Student: Which surface of the target does this binder cover?

Tutor: The target is a HIT domain-containing protein, and the binder, a nanobody, is modelled against one of its strands and the neighbouring loops and helices. Every structure and outcome here comes from prediction, with no binding measured.

Student: The target's sequence is: MLVDGCVFCQIVARRAPAQIIHEWPDALAIVPLQPVAPGHLLVLPVQHVRDFMADPAVTAAVALRAAEIAHRPCNLIASAGGAATQTVWHLHLHVVPRRSGDGLALPWSGSPEPAPAGGEEPDHG

The starting nanobody is: EVQLVESGGGVVQPGGSLRLSCVASRITFGESNNAWYRQTPGNQRDWLATILRNGNTYYADSVKGRFTVSRDNAKNTVYLQMNSLRPEDTALYYCRDLTGNYWGQGTLVTVSS

The two are predicted to dock like this:
């Protein structure tokens, strides 16, 4: 079911523009407006569901599609709720490519420290 | 009406090369995201490659390194260069305009000895 007030529903319907990489019968892969890394993609269902808990079967299908298009190394991130930084209330999975030293923090990693100029210590990400 | 017309399919031996073309009418490929797909009988269409409006390209793992998507805006044409062809590449190949969601009719590629 498409929702007229949802920007992702409008993109699925081709009523709003997006950089579409691929469309499956049940999902769409697009480039986010403000990527955090080269190759950052959003994979989202054609069906409107609020988040990854609202309809687990839809989430499983979208996760399958994300796994088909992603390349190692990467993170797959879903956020539910404003405290988790969700701002569009249509499920979308971030595929975020990673590289050593890219400066992108995860909740369980300490903040990366800049490598000392005279000592070649690798960053932890 | 919008039309996408694929050409360049044919019969080649394993290890050979082909270049497919897709010419559009009533849309401008340089302002569009375009993709190539293929289909074998009894199966869904498989995504192969995409070229975005800005020229960035994306590939399925199965063809990465062997196939190259490109576009010539002056000719309003998208290409798929296929190298190191294998019998499993035998399929009907489709061009798709993802921005407007249009499909071509397909061109047949047969890879056999």
């Amino acid at each position: 079911m498409l929702v007229d007030g949802c920007v992702f529903c409008q993109i699925v319907a081709r009523r709003a523009p997006a950089q579409i990489i691929h469309e499956w019968p049940d999902a769409l892969a697009i480039v986010p407006l403000q990527p955090v890394a080269p190759g950052h993609l959003l994979v989202l269902p054609v069906q409107h569901v609020r988040d990854f808990m609202a309809d687990p079967a839809v989430t499983a299908a979208v996760a399958l599609r994300a796994a088909e298009i992603a390349h190692r190394p990467c993170n797959l991130i879903a956020s539910a709720g404003g405290a988790a930084t969700q701002t569009v209330w249509h499920l979308h999975l971030h595929v975020v490519p990673r590289r050593s030293g890219d400066g992108l923090a995860l909740p369980w990693s300490g903040s990366p420290e800049p490598a000392p100029a005279g000592g070649e210590e690798p960053d932890h990400g | 009406e919008v039309q996408l017309v694929e050409s360049g399919g044919g019969v080649v031996q394993p290890g050979g090369s082909l270049r497919l073309s897709c010419v559009a009418s009533r849309i401008t490929f340089g302002e569009s995201n375009n993709a190539w797909y293929r289909q074998t009988p009894g199966n869904q269409r498989d995504w192969l490659a995409t070229i975005l409006r800005n020229g960035n390209t994306y590939y399925a793992d199965s063809v990465k390194g062997r196939f190259t998507v490109s576009r010539d805006n002056a000719k309003n044409t998208v290409y798929l260069q296929m190298n190191s062809l294998r019998p499993e590449d035998t399929a009907l190949y489709y061009c798709r305009d993802l921005t407007g969601n249009y499909w071509g009719q397909g061109t047949l590629v047969t890879v056999s000895s």

How do they meet?

Tutor: Numbering runs sequentially along each chain, without an antibody scheme. The binder's framework residues Y37 and W47 lie against target H22, its CDR2 covers target Q19 and I21, and its CDR3 reaches target R14, I20 and E23. Each variant is compared with the baseline, the best design so far.

Student: After N101->Y in CDR3, does the binder attach better?

Tutor: No, it is predicted to attach far less well. Binder N101 rests against target R14, whereas the tyrosine variant has no reliable placement, leaving no new contacts to explain the loss.

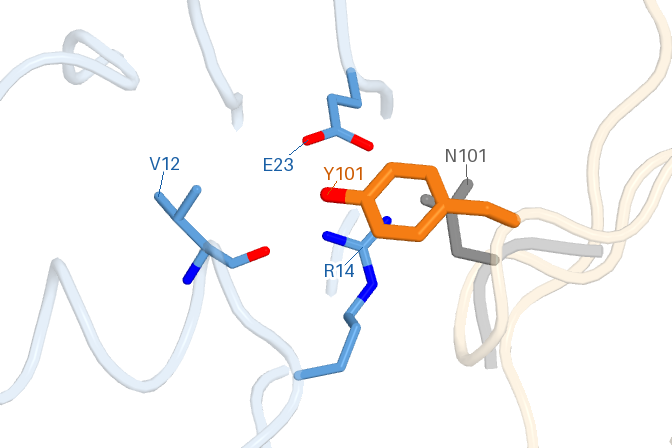
N101->Y is overlaid on the baseline pose near target V12, R14 and E23, with the old side chain gray, the new orange and target residues blue. In every panel, a dashed line is a polar contact in that particular model; the discussion ignores those that don't recur across predictions.

Student: Should L52->F in CDR2 be avoided?

Tutor: Yes, predicted binding drops sharply. Binder L52 fits against target Q19 and I21, and with phenylalanine no convincing complex forms. Both are hydrophobic, so the ring's size or shape may be the trouble.

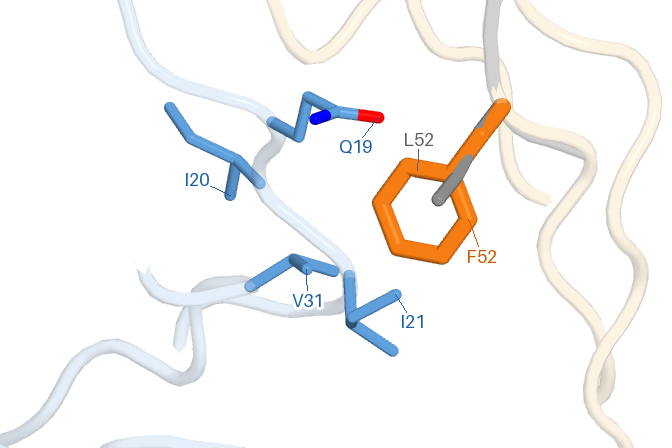
L52->F is overlaid on the baseline pose beside target Q19, I20, I21 and V31.

Student: Would N33->S/N101->R make a stronger or weaker binder?

Tutor: Stronger, by prediction, and this becomes the baseline. In CDR1, binder N33 hydrogen-bonds to the target backbone at A18, while S33 does so at I20. Binder R101 keeps the contact with target R14, despite their like charges, and adds a salt bridge to target E23 and a hydrogen bond to the backbone of target V12.

Elsewhere, the backbones of binder R53 and T99 gain bonds to target Q19 and R14 respectively. Binder R96 is no longer close to target R14 and loses its bond to the backbone of target E23. Arginine's reach and charge plausibly help, but neither edit is tested alone.

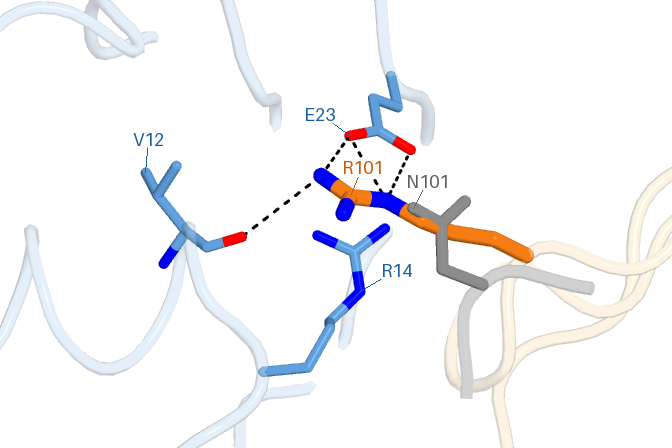
N101->R is shown with target V12, R14 and E23.

Student: Does the binder attach better after N54->K/L98->Q/R101->T?

Tutor: No, much less well in the model, which cannot place it with confidence. Binder N54 only grazes target Q19, but L98 in CDR3 lies against target I20 and H22, and binder R101 supplies a salt bridge. Those last two seem the costlier losses, though the effects cannot be separated.

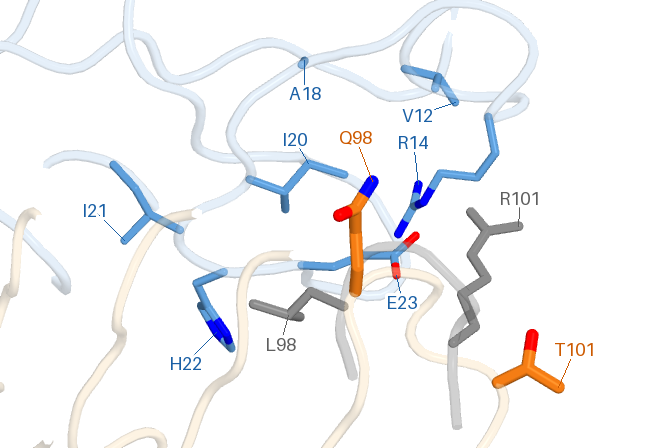
L98->Q/R101->T is overlaid on the baseline pose near target V12, R14, I20, H22 and E23.

Student: Is S33->F/L52->Y something to avoid?

Tutor: Yes, computed binding falls steeply, and no dependable arrangement emerges. Large rings replace binder S33, bonded to the backbone of target I20, and binder L52, next to target Q19 and I21. The earlier phenylalanine result makes binder position 52 a reasonable suspect.

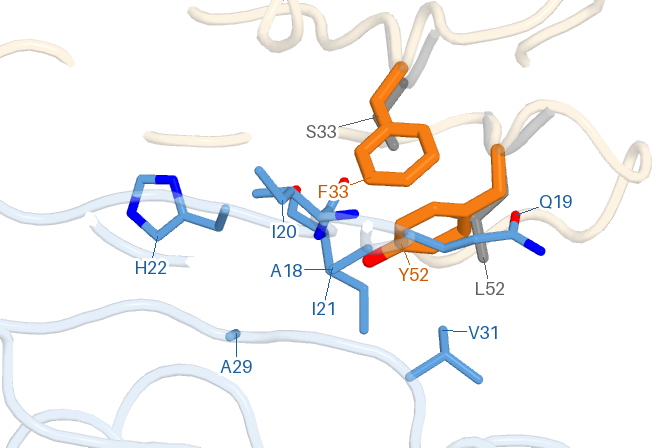
S33->F/L52->Y is overlaid on the baseline pose beside target A18, Q19, I20, I21 and V31.

Student: With S33->F/R53->N/T99->I, is the binder stronger or weaker?

Tutor: Weaker, as modelled. Binder F33 lies against target A18, Q19 and I20, so a ring can fit there, but serine's hydrogen bond is gone. Binder N53 and I99 merely brush target Q19 and R14, where their predecessors make backbone hydrogen bonds. The added packing apparently fails to repay the lost bonds.

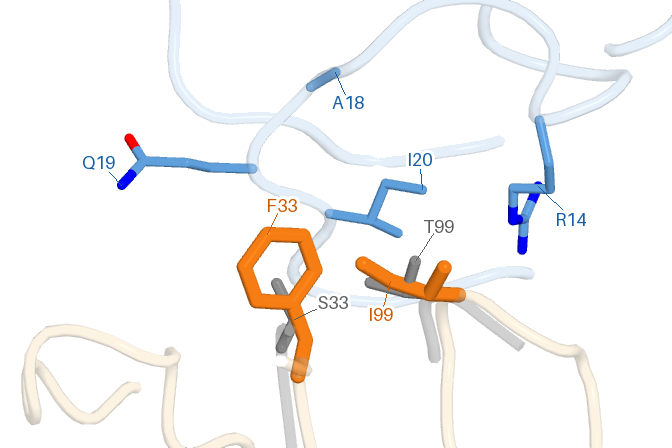
S33->F/T99->I is shown with target R14, A18, Q19 and I20.

Student: Does L98->H improve attachment?

Tutor: No, predicted attachment is far poorer, with no settled position on the target. Binder L98 covers target I20 and H22 while its backbone bonds to target R14. Histidine could offer the same backbone, so its more polar side chain is the likely problem.

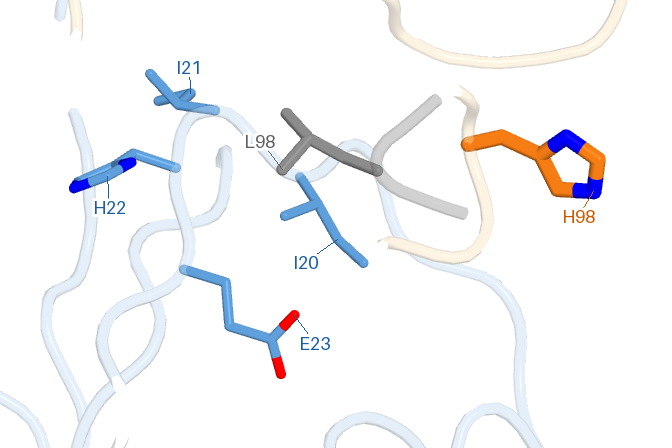
L98->H is overlaid on the baseline pose beside target I20, I21, H22 and E23.

Student: Should S33->G/Y58->D/L98->G be avoided?

Tutor: Yes, binding is expected to drop greatly, and the binder's placement becomes uncertain. The glycines remove the binder's S33 hydroxyl and L98 side chain, while aspartate puts a charge where Y58 in CDR2 meets the hydrophobic target I21. Any of these could hurt, as could glycine's flexibility.

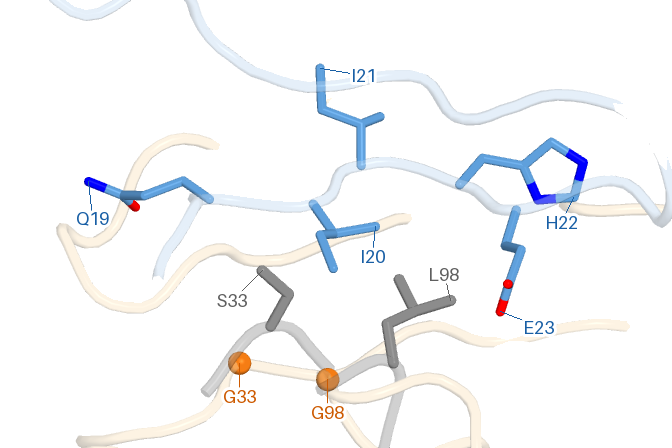
S33->G/L98->G is overlaid on the baseline pose along target Q19 through E23.

Student: Would you call the binder stronger or weaker with L98->F?

Tutor: Stronger in the prediction, so F98 joins the baseline. It retains leucine's backbone bond to target R14 and its packing against target I20 and H22, and also reaches target I21. A larger nonpolar face probably fills this patch better. Meanwhile, binder W47 gains a hydrogen bond to the backbone of target I21, although binder T99 loses its bond to target R14 and binder R96 again sits near that like charge.

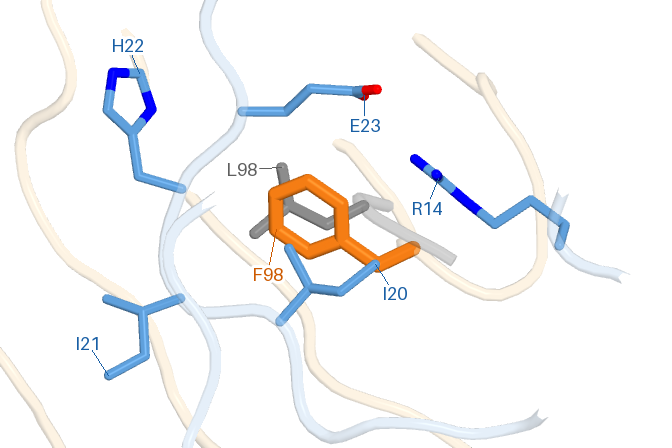
L98->F is shown with target R14 and I20 through E23.

Student: After R101->F, does the binder hold on better?

Tutor: No, it is modelled as holding far less well, without a trustworthy bound structure. Phenylalanine can reproduce neither binder R101's salt bridge with target E23 nor its hydrogen bond to target V12, which suggests those polar contacts matter.

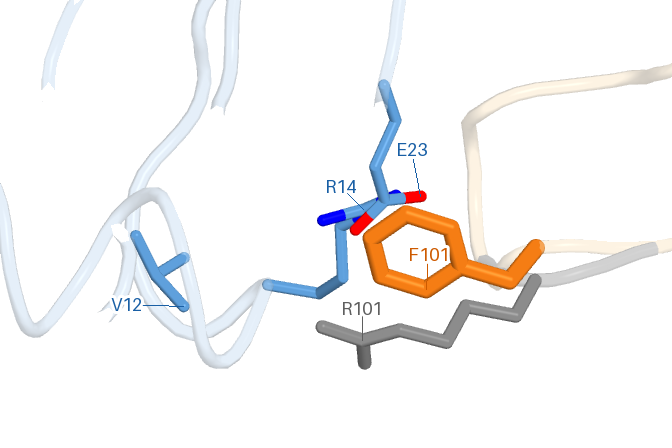
R101->F is overlaid on the baseline pose near target V12, R14 and E23.

Student: Should a designer avoid Y59->K/R96->V/F98->S?

Tutor: Yes, predicted binding plunges and no clear pose remains. Binder Y59 bonds to target H71 through its backbone, which lysine could also do. Losing binder R96's salt bridge to target E23 and the ring of binder F98 looks more damaging, though no edit is isolated.

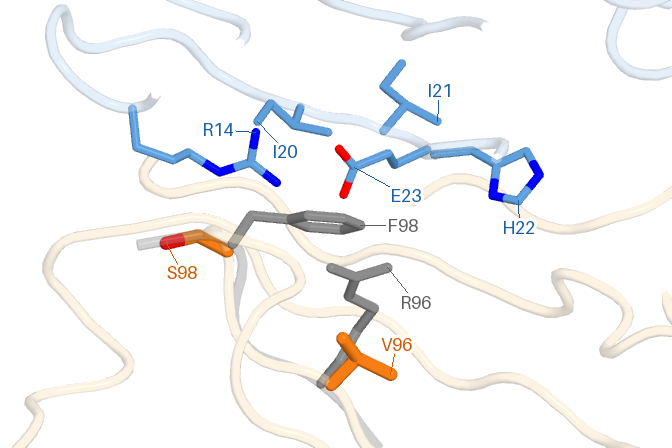
R96->V/F98->S is overlaid on the baseline pose near target R14 and I20 through E23.

Student: Is the binder stronger or weaker with Y59->N?

Tutor: Neither; predicted binding is comparable, and the baseline keeps Y59. Both residues at this CDR2 position bond to target H71 through the backbone, which may explain the tolerance. Binder Y58 gains contact with target V31, without evident benefit.

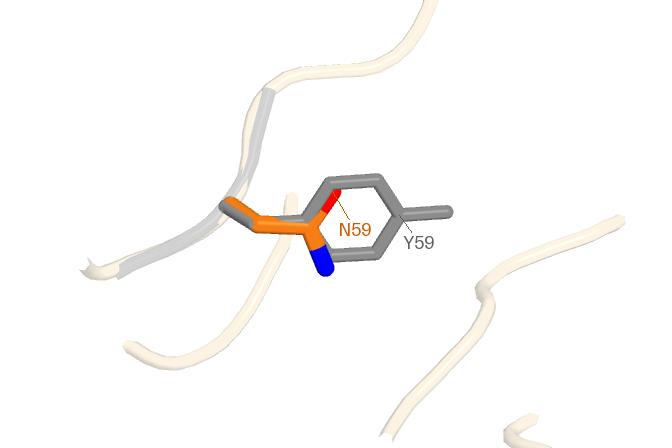
Y59->N is shown with no target residue close enough to draw.

Student: Does L52->I/R53->S/Y59->N make it attach better?

Tutor: Yes, it is predicted to attach better, and all three edits enter the baseline. Binder L52 by now leans on target V31, while I52 touches both target V31 and Q19. Binder S53 keeps arginine's backbone bond to target Q19 and trades its packing there for another hydrogen bond. Binder N59 preserves the bond to target H71, and binder Y58 again reaches target V31. Since Y59->N alone is neutral, the gain probably involves one or both of the other edits.

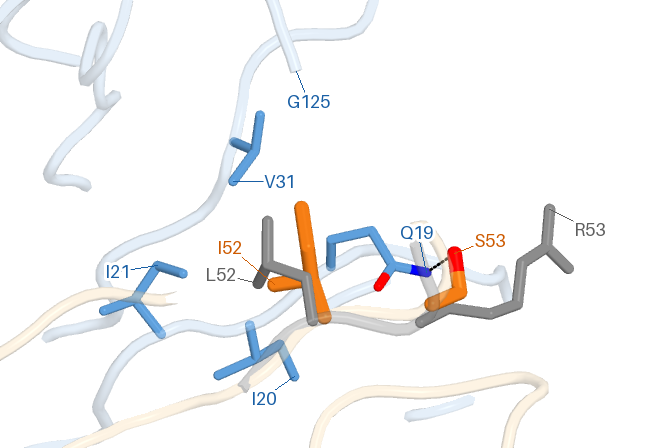
L52->I/R53->S is shown with target Q19, I20, I21 and V31.

Student: Should S53->Y/F98->Q/R101->D be avoided?

Tutor: Yes, modelled binding drops heavily, leaving no credible complex. The binder gives up serine's fit with target Q19 and phenylalanine's cover of target I20 through H22. Aspartate also reverses the charge facing target E23, possibly turning attraction into repulsion.

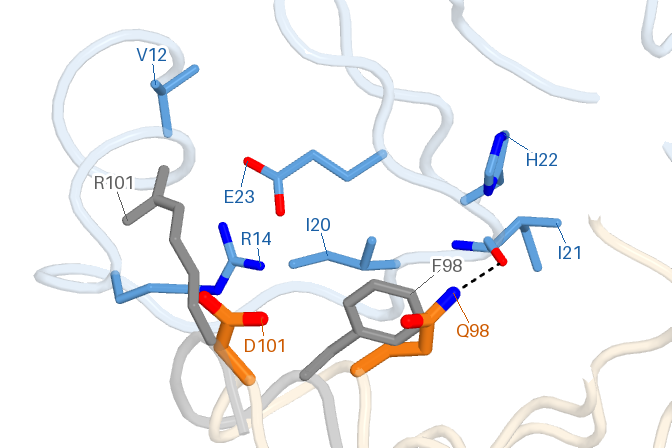
F98->Q/R101->D is shown with target V12, R14 and I20 through E23.

Student: Would N54->D/Y58->R/N59->T leave it stronger or weaker?

Tutor: Much weaker by prediction, with its position unresolved. Binder N54 has no consistent target contact, and binder N59 uses its backbone. Binder Y58, however, lies across target I21, V31 and L41, so placing a charge on that hydrophobic patch is the likeliest cause, though unproven.

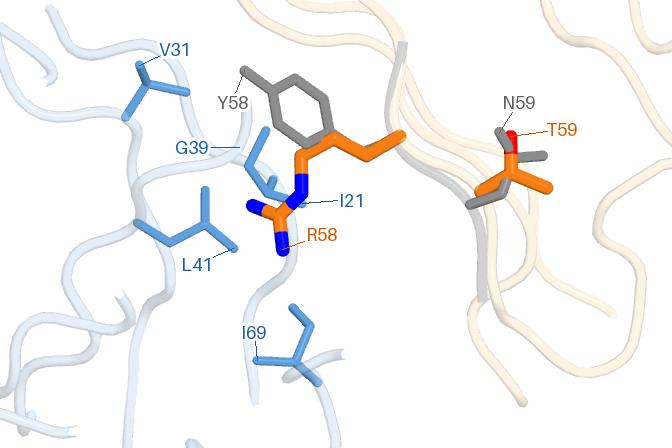
Y58->R/N59->T is overlaid on the baseline pose near target I21, V31, L41 and I69.

Student: Is attachment better after S32->Q/S53->H/R101->Y?

Tutor: No, it is computed to be poorer. In CDR1, Q32 turns serine's faint contact into a hydrogen bond to the backbone of target A18. But binder H53 swaps one bond to target Q19 for packing, and binder Y101 keeps only the contact with target R14, losing target V12 and E23. Tyrosine can evidently fit here, yet the lost polar contacts seem to outweigh the new one.

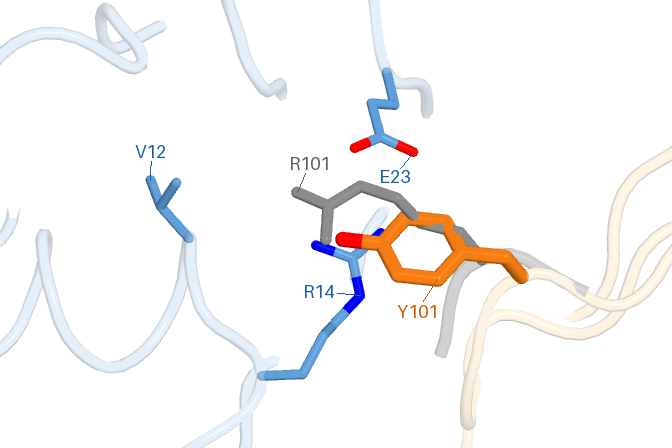
R101->Y is shown with target V12, R14 and E23.

Student: Is S53->I/G100->S one to avoid?

Tutor: Yes, predicted binding drops. Binder I53 keeps the backbone bond to target Q19 and rests against it, but lacks serine's hydroxyl. In CDR3, G100 skims target R14, whereas S100 makes no lasting contact. Binder F98 gains contact with target E23, and binder I52 loses target V31. The missing hydroxyl may matter, but either edit could be responsible.

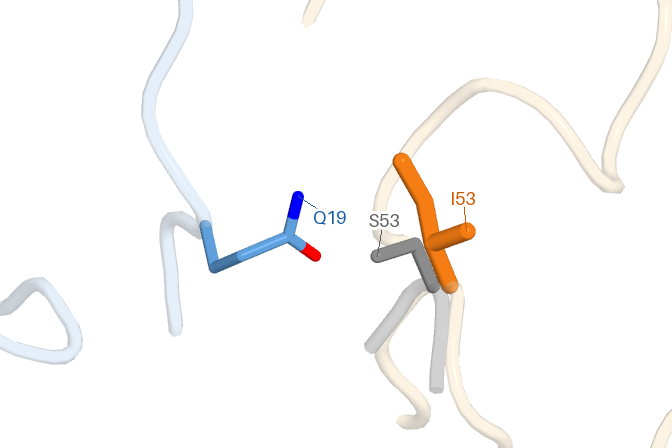
S53->I is shown with target Q19.

Student: Which design comes out best overall?

Tutor: The one carrying N33->S/L52->I/R53->S/Y59->N/L98->F/N101->R. It is predicted to bind far better than the start, with moderate confidence in its interface. Its sequence is: EVQLVESGGGVVQPGGSLRLSCVASRITFGESSNAWYRQTPGNQRDWLATIISNGNTYNADSVKGRFTVSRDNAKNTVYLQMNSLRPEDTALYYCRDFTGRYWGQGTLVTVSS

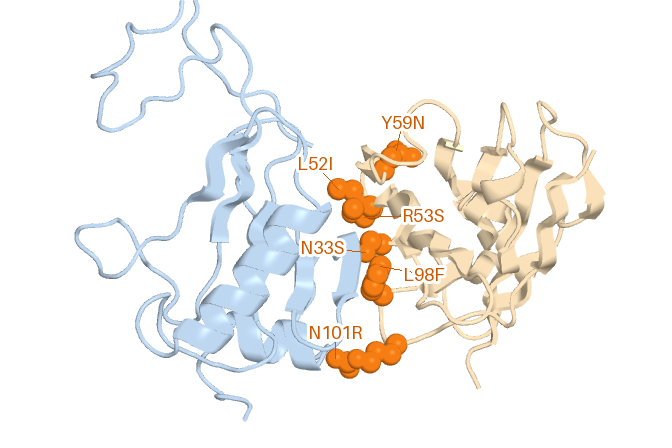
The whole final complex shows the target in pale blue and the binder in pale orange, with side chains that differ from the start as orange spheres.

Student: What does this target want from a binder?

Tutor: The predictions favor a hydrophobic centre bordered by hydrogen bonds and salt bridges. Binder position 98 prefers a large nonpolar side chain over target I20, I21 and H22, with phenylalanine the best tried. Binder 101 favors arginine, which reaches target E23 and the backbone of target V12. An aliphatic residue suits binder 52, and small hydrogen-bonding serines appear to suit binder 33 and 53, although that evidence comes largely from combined edits.

The favored design also keeps binder Y58 on target I21, V31 and L41, and binder R96 paired with target E23. Binder Y37, W47, T50 and D61 contribute contacts but are never varied, while binder 59 works through its backbone and accepts tyrosine or asparagine. On the binder, the predictions argue against rings at 52, polar or tiny residues at 98, replacing the arginine at 101 and, less certainly, a charge at 58.